# Designing a Nanobody Interface on Endoribonuclease YbeY

The target is the bacterial endoribonuclease YbeY, and the binder is a nanobody; each chain is numbered sequentially.

Target sequence: MALAVRNLQRRIRLSPARVGRTVRIALRCLGRADRDVHVSLVDDAVIRRLNARYLGRSSRTDVLAFNLEIPGGSVLLGEVIVSADTAARQAARLYVPVALEVDLLAVHGLLHLVGYDDAEPAEARLMHERAREILSCSADRPVPARLWSGLLRA

Starting nanobody sequence: QVQLAETGGGLVQPGGARTLSCAASESSVKLTAMGWYRQAPGKPRELVAEINLYGSAEYGDSLKGRFTISRDNAANTVNLQMNNLAPEDTALYYCNAWHARGKLVRQYWGQGTQVTVSS

In silico complex, binder last:
């Protein structure tokens, strides 16, 4: 899979290559290695505009997942949009590196694209467990437990 | 679960006009943005127009103000008025609509309606 991560903001120092590796590992763990996902790293202004246009909300958010599947179409599952600004604020609050928070948000968006849902408590627990498995598998170093407490509020 | 049905395609003379219409099924699913894309033979699918719940519209760059999108939220329909049609507007026109749940945004597509502009 070609690197399909676009960094469209300059306020937060991030590695698109790192995010791409995490997403590729996640796709493999999910049995979707033959599928493709695009990730865009944006600022709060961009993601707020998308939230308003496609979800009818005026606020900013941390991540949005756009399902772009066309029946009989390409291998593309969709696009995950991550606000680097919001990720940085959440990472600071949790005392974790911003890079790990961005990885978690990208994986969270990907899990939505493959059918996970966090509206109900039981489904949310399954989704969060899967995210922990994927990030622990993809990380070069142990992942701080503090990371999980921020996402579980979603 | 949401089905989109396009109408209004067909053969039209250069300089002519056409209105395309798209109706969503009676699904209880709340649609947010609705719009039109088109695909000419051998070309990628491109945005024609998109309109949100509040009537704010965006148009593809190549249309030069010839097309107008509108929607009826009560009827769950979206319309595309196309004026001054030219051969380059010949394409399969697809209705598109979006639904959001939590942080997931899903799109739906119609089967497409053919518009053919010939001299």
């Amino acid at each position: 899979m070609a690197l399909a991560v676009r960094n469209l903001q300059r306020r937060i120092r991030l590695s698109p290559a790192r995010v791409g590796r995490t997403v590729r590992i996640a796709l493999r763990c999910l049995g979707r290695a033959d599928r493709d996902v695009h990730v865009s790293l944006v600022d709060d202004a961009v993601i707020r505009r998308l939230n308003a246009r496609y979800l009818g909300r005026s606020s900013r958010t941390d991540v949005l997942a756009f399902n772009l599947e066309i029946p009989g179409g390409s291998v593309l599952l969709g696009e995950v949009i991550v606000s680097a600004d919001t990720a940085a604020r959440q990472a600071a609050r949790l005392y974790v590196p911003v890079a790990l928070e961005v990885d978690l948000l990208a994986v969270h968006g990907l899990l939505h694209l493959v059918g996970y849902d966090d509206a109900e408590p039981a489904e949310a627990r399954l989704m969060h467990e899967r995210a922990r498995e994927i990030l622990s598998c993809s990380a070069d170093r142990p992942v701080p437990a503090r990371l999980w407490s921020g996402l579980l509020r979603a | 679960q949401v089905q989109l049905a396009e109408t209004g395609g067909g053969l039209v003379q250069p300089g002519g006009a056409r209105t395309l219409s798209c109706a969503a099924s009676e699904s209880s699913v709340k649609l947010t943005a609705m719009g039109w894309y088109r695909q000419a033979p051998g070309k990628p699918r491109e945005l024609v127009a998109e309109i949100n719940l509040y009537g704010s519209a965006e148009y593809g760059d190549s249309l030069k103000g010839r097309f107008t999108i509108s929607r009826d939220n009560a009827a769950n329909t979206v319309n595309l008025q196309m004026n001054n049609l030219a051969p380059e507007d010949t394409a399969l026109y697809y209705c598109n609509a979006w639904h959001a749940r939590g942080k997931l945004v899903r799109q739906y597509w119609g089967q497409g309606t053919q518009v053919t502009v010939s001299s």

Every structure and every outcome below is computed, and no laboratory binding measurement stands behind any of them.

## Step 1: Val105→Trp

The first substitution is in CDR3 of the nanobody. Val105 packs against the target's Tyr54, Leu55 and Phe66, and its backbone pairs with the backbones of target Ala65 and Asn67. Tryptophan keeps the nonpolar character but is far bulkier.

Predicted binding is greatly reduced, so the starting design remains the current lead. The model finds no placement of Trp105 that can be trusted, so its new contacts cannot be read. The likely problem is size: a large ring system may not fit where valine sat.

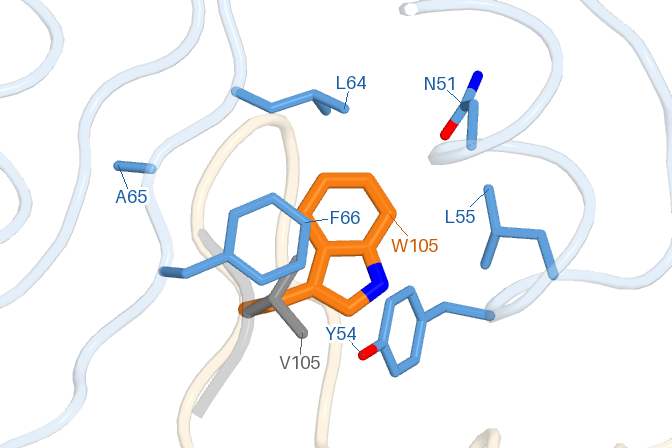
Val105→Trp, with the old side chain in gray, the new one in orange, and target residues Asn51, Tyr54, Leu55, Leu64, Ala65 and Phe66 in blue. The close-ups each come from a single predicted structure, whose polar contacts are dashed; only those that persist from model to model count as bonds in the text.

## Step 2: Glu58→Asp

Glu58, in CDR2, packs on the target's Arg53 and forms a salt bridge with it. Aspartate carries the same negative charge on a side chain one carbon shorter.

Predicted binding is essentially unchanged, and the current lead stays in place. Asp58 makes only marginal contact with Arg53, presumably because it is shorter. Losing this salt bridge costs little in the prediction, perhaps because the binder's Glu50 also pairs with Arg53.

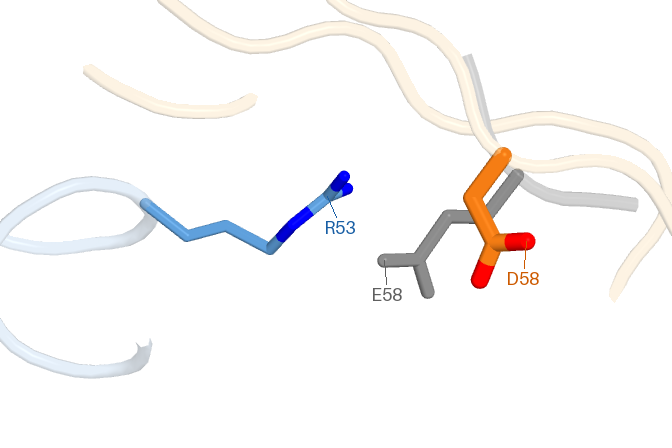
Glu58→Asp beside target residue Arg53.

## Step 3: Gly102→Val

Gly102 sits in CDR3, where its backbone hydrogen-bonds to the target's Arg57. Valine adds a branched side chain where there was none.

The variant falls far behind in the prediction and is not carried forward. No reliable position emerges for Val102, so the fate of the hydrogen bond is unclear. Added bulk is the simplest explanation.

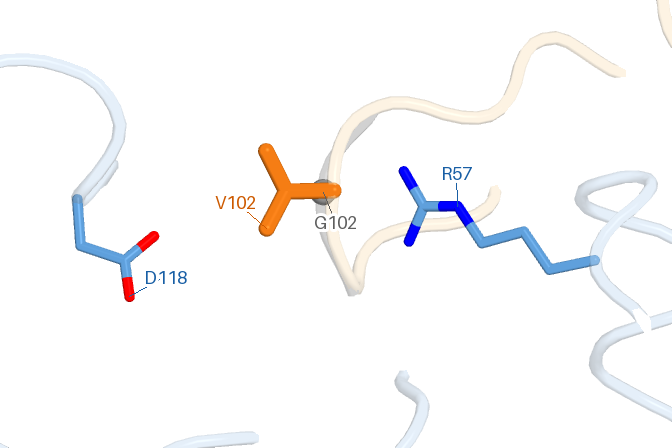
Gly102→Val, with target residues Arg57 and Asp118.

## Step 4: Tyr54→Ser

Both chains have a Tyr54; this substitution is in the binder's, in CDR2. Its contact with the target is slight, a light touch on Gly56. Serine is much smaller and keeps a hydroxyl group.

The variant comes out ahead in the prediction and becomes the current lead. Yet Ser54 has no lasting contact with the target, so the contacts do not explain the gain. They show only that the tyrosine was contributing little there.

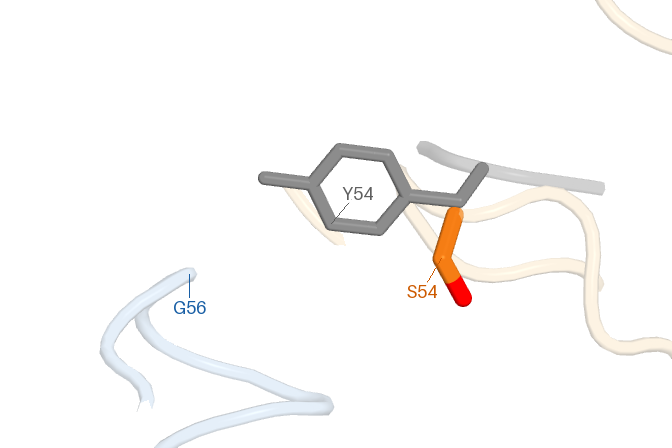
Tyr54→Ser in the binder, with target residue Gly56.

## Step 5: Ala100→Val

Ala100, in CDR3, packs on the target's Leu55. Valine is also nonpolar, but larger.

The substitution is inferior by the score, and the lead keeps its alanine. Val100 still packs on Leu55, and elsewhere the side chain of binder Gln107 gains a hydrogen bond to the backbone of target Asn67. Neither contact offsets the predicted loss, which may reflect limited room around position 100.

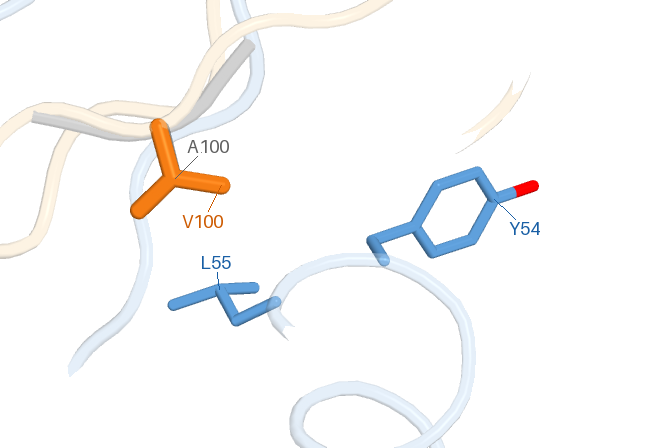
Ala100→Val, with target residues Tyr54 and Leu55.

## Step 6: Glu58→Ile

This step returns to position 58, where the lead's glutamate packs on and pairs with target Arg53. Isoleucine removes the charge altogether and offers a branched, nonpolar surface.

The modelled interaction gets stronger, and Ile58 enters the current lead. It still packs on Arg53, though the salt bridge is gone. Taken with the aspartate result, this suggests that nonpolar packing against the arginine side chain serves this position better than a charge does.

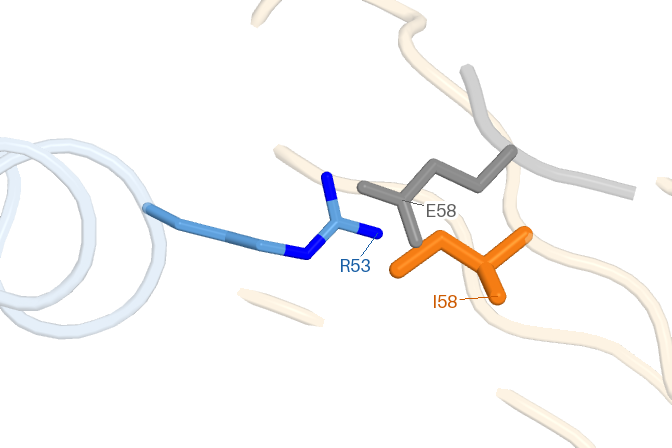
Glu58→Ile beside target residue Arg53.

## Step 7: Trp98→Phe

Trp98, in CDR3, packs on three target residues: Tyr54, Phe66 and Leu68. Phenylalanine is a smaller aromatic residue.

Predicted binding holds level, so the lead retains tryptophan. Phe98 keeps only the packing on Tyr54. The smaller contact set carries no clear penalty, perhaps because the side chain is still aromatic and nonpolar.

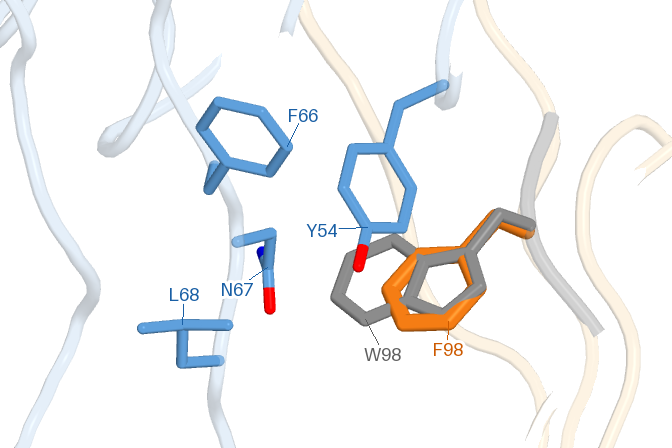
Trp98→Phe, with target residues Tyr54, Phe66, Asn67 and Leu68.

## Step 8: Val105→Ala

Position 105 comes up again, this time with a smaller residue. The lead's Val105 packs on target Tyr54, Leu55 and Phe66 and pairs through its backbone with Ala65 and Asn67.

The variant is superior in the prediction and becomes the current lead. Ala105 gives up the packing on Tyr54 but keeps Leu55, Phe66 and both backbone pairings. Alongside the tryptophan result, this points to a site where a small side chain is favored.

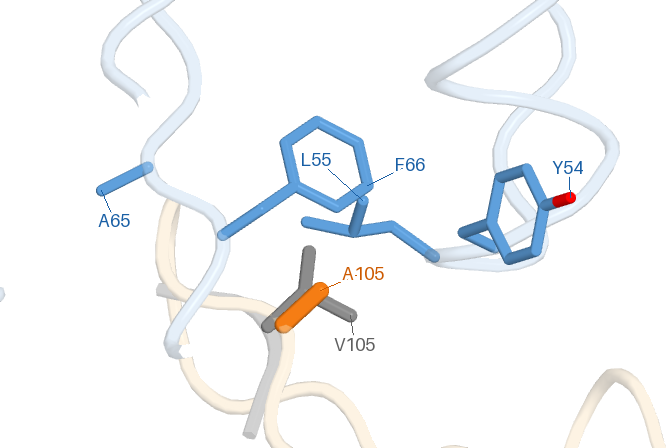
Val105→Ala, with target residues Tyr54, Leu55, Ala65 and Phe66.

## Step 9: Trp98→Gln

In the current lead, Trp98 packs on target Tyr54 and Phe66. Glutamine replaces its aromatic rings with a polar, uncharged amide.

Predicted binding drops sharply, and tryptophan stays. Gln98 still packs on Tyr54 but loses Phe66. Elsewhere, binder Arg45 gains packing on Ile70, Gln107 packs on Asn67, and the Trp109 side chain hydrogen-bonds to the backbone of Glu69; meanwhile, Glu50 loses its backbone hydrogen bond to Arg53, and Ala105 its packing on Leu55. Phenylalanine also kept only Tyr54 without a clear loss, so polarity is the likelier culprit.

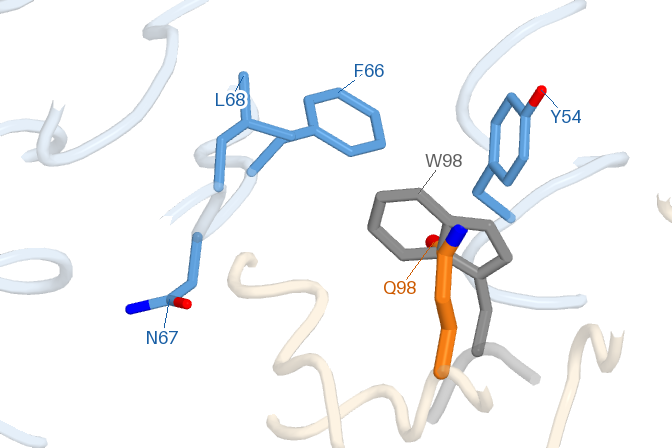
Trp98→Gln, with target residues Tyr54, Phe66, Asn67 and Leu68.

## Step 10: Gly102→Ala

Gly102 still hydrogen-bonds through its backbone to the target's Arg57. Alanine adds a single methyl group, the smallest possible step up in side-chain size.

The prediction shows no clear difference, and the lead keeps glycine. Ala102 preserves the backbone hydrogen bond to Arg57, so one methyl group appears to be tolerated.

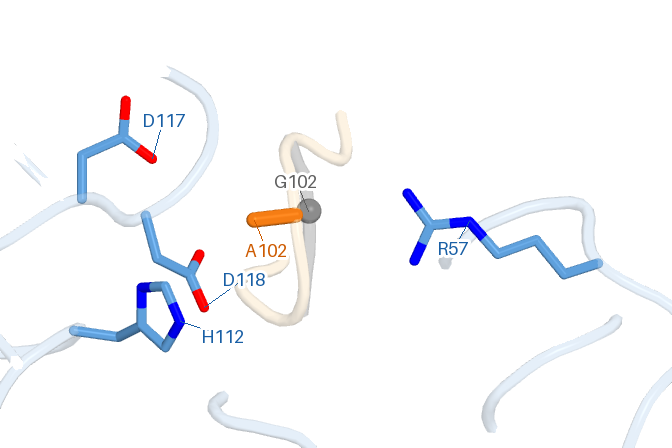
Gly102→Ala, with target residues Arg57, His112, Asp117 and Asp118.

## Step 11: Gly102→Val

The valine substitution is now repeated on the updated lead, which carries Ser54, Ile58 and Ala105. The starting point at position 102 is the same: glycine, with its backbone hydrogen bond to target Arg57.

Again the modelled interaction becomes much weaker, and glycine remains. This time the new residue can be placed: Val102 packs on Arg57, but the backbone hydrogen bond is no longer seen. Since alanine keeps that bond at no clear cost, the extra bulk of valine is the probable cause.

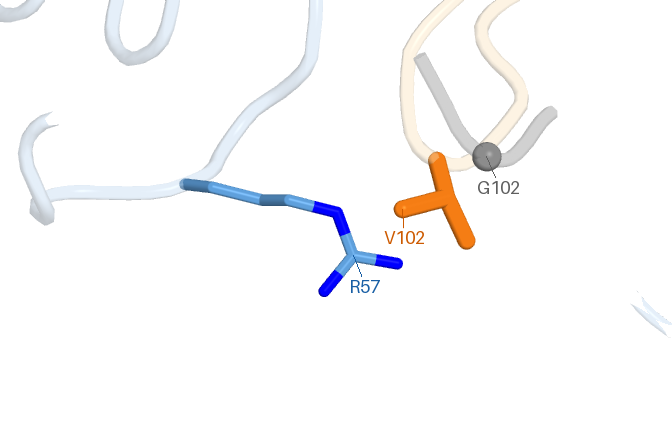
Gly102→Val on the updated lead, with target residue Arg57.

## Step 12: Asn52→Asp

Asn52, in CDR2, packs on the target's Arg53. Aspartate is nearly the same size but exchanges a neutral amide for a negative charge.

Predicted binding is improved, and Asp52 joins the current lead. The packing on Arg53 remains, and a salt bridge to it appears. Opposite charges attract, which offers a natural reason for the gain.

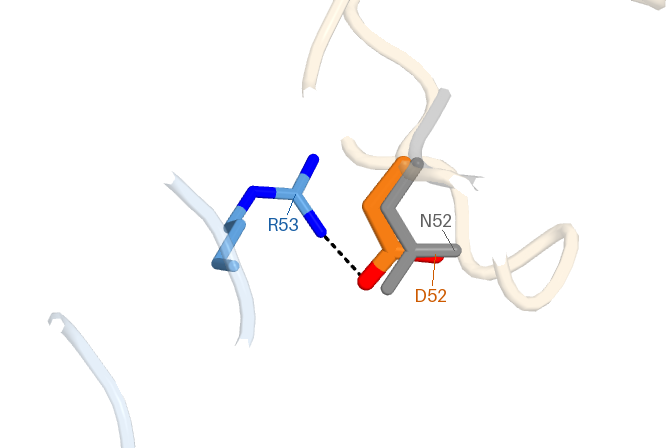
Asn52→Asp beside target residue Arg53.

## Step 13: Trp98→Glu

Trp98 now packs on target Tyr54, Phe66 and Leu68. Glutamate brings a full negative charge to the position.

The variant is far inferior by the score, and the lead is unchanged. Glu98 retains only Tyr54, while binder Gln107 gains packing on Leu68. As with glutamine, a polar side chain seems poorly suited to these largely nonpolar surroundings.

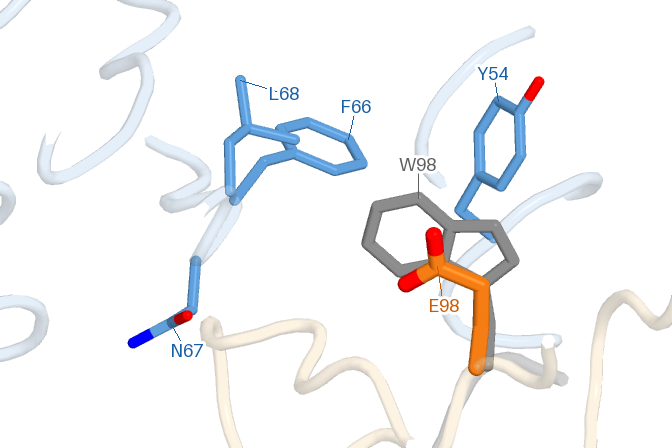
Trp98→Glu, with target residues Tyr54, Phe66, Asn67 and Leu68.

## Step 14: Ala100→Met

Ala100 continues to pack on target Leu55. Methionine is nonpolar too, but long and flexible.

It lands far behind the current lead in the prediction, so alanine stays. Met100 keeps its contact with Leu55, but Ile58 loses its packing on Arg53 and Ala105 loses its own on Leu55. Valine also did worse here, so excess size is a reasonable inference.

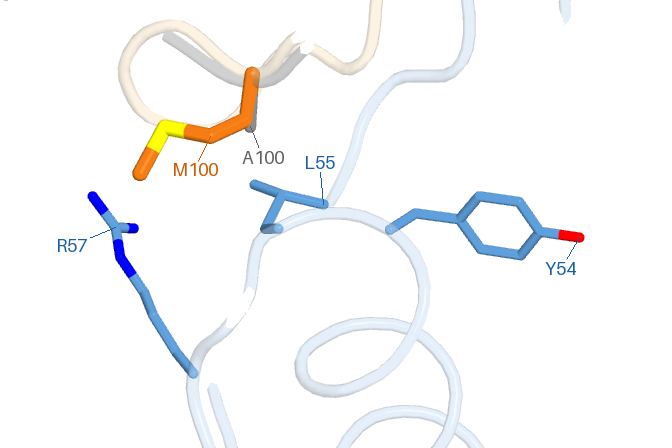
Ala100→Met, with target residues Tyr54, Leu55 and Arg57.

## Step 15: Lys103→Arg

Lys103, in CDR3, forms a salt bridge with the target's Asp62, and its backbone pairs with that of Ala65. Arginine keeps the positive charge on a larger head group.

Predicted binding barely moves, and the lead keeps lysine. Arg103 preserves both interactions, adds a salt bridge to Asp118 and packs on Val63. These extra contacts bring no clear predicted benefit; the shared positive charge may be what counts.

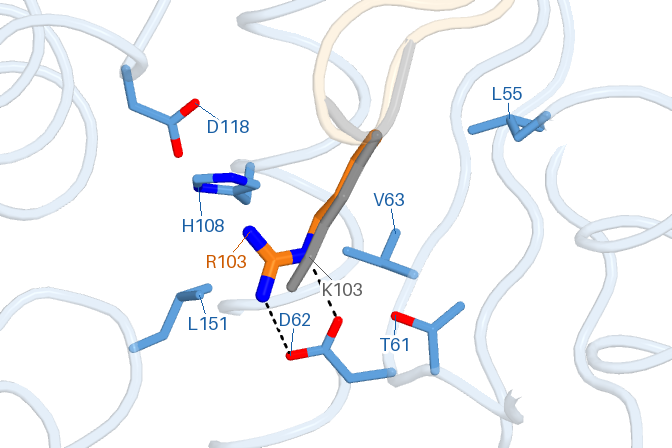
Lys103→Arg, with target residues Leu55, Thr61, Asp62, Val63, His108, Asp118 and Leu151.

## Step 16: Ala33→Arg

Ala33, in CDR1, packs on the target's Tyr54. Arginine is long and positively charged.

Predicted binding is reduced, and alanine stays. Arg33 packs on Arg53 and its side chain hydrogen-bonds to that residue's backbone, but two positive charges now lie close together. Thr32 loses its packing on Tyr54, and Glu50 loses its hydrogen bonds to Arg53 and Tyr54, while Arg106 gains packing on Asn67. Charge repulsion is a likely contributor.

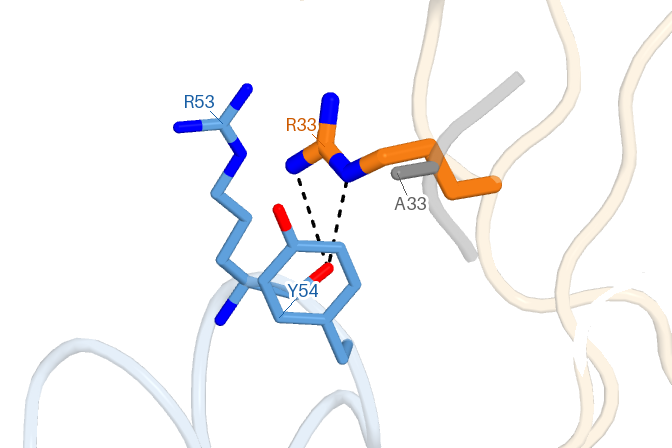
Ala33→Arg, with target residues Arg53 and Tyr54.

## The final design

The last lead is the best design overall. It combines Asn52→Asp, Tyr54→Ser, Glu58→Ile and Val105→Ala, and its predicted binding is far better than that of the starting nanobody.

Final nanobody sequence: QVQLAETGGGLVQPGGARTLSCAASESSVKLTAMGWYRQAPGKPRELVAEIDLSGSAIYGDSLKGRFTISRDNAANTVNLQMNNLAPEDTALYYCNAWHARGKLARQYWGQGTQVTVSS

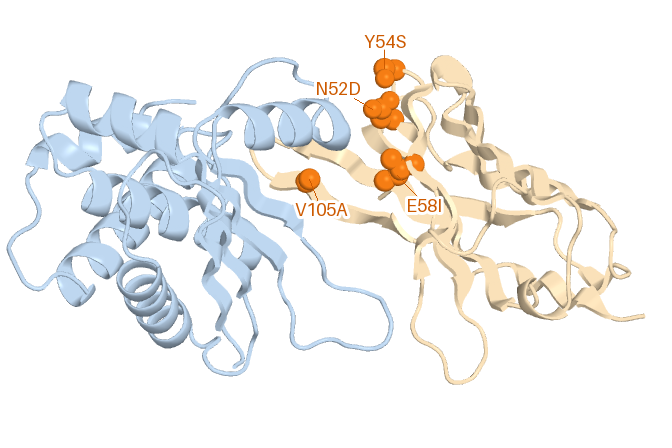
The whole final complex, with the target in pale blue, the binder in pale orange, and side chains that differ from the start as orange spheres.

## What this target wants from a binder

The predictions favor a binder that treats the target's Arg53 as a shared anchor. Glu50 and Asp52 supply negative charge, while position 58 does better with nonpolar packing from isoleucine. A positive charge nearby, as at position 33, is best avoided.

Around target Tyr54, Phe66 and Leu68, position 98 calls for an aromatic side chain. Tryptophan and phenylalanine score alike, whereas glutamine and glutamate both bring large predicted losses.

The rest of CDR3 favors restraint in size. Alanine is the best residue tried at positions 100 and 105, and position 102 accepts glycine or alanine but not valine. Position 103 works with either positively charged residue near Asp62, while its backbone and that of residue 105 pair with the target strand. Arg101, which pairs with Asp117, and Leu104, which packs on Ala65 and His112, also belong to the modelled interface, but no substitution tests them.

Position 54 of the binder carries a caution: serine is favored over tyrosine, but the contacts do not say why. Contact counting alone is a poor guide here, since added contacts at positions 100 and 103 bring no predicted gain.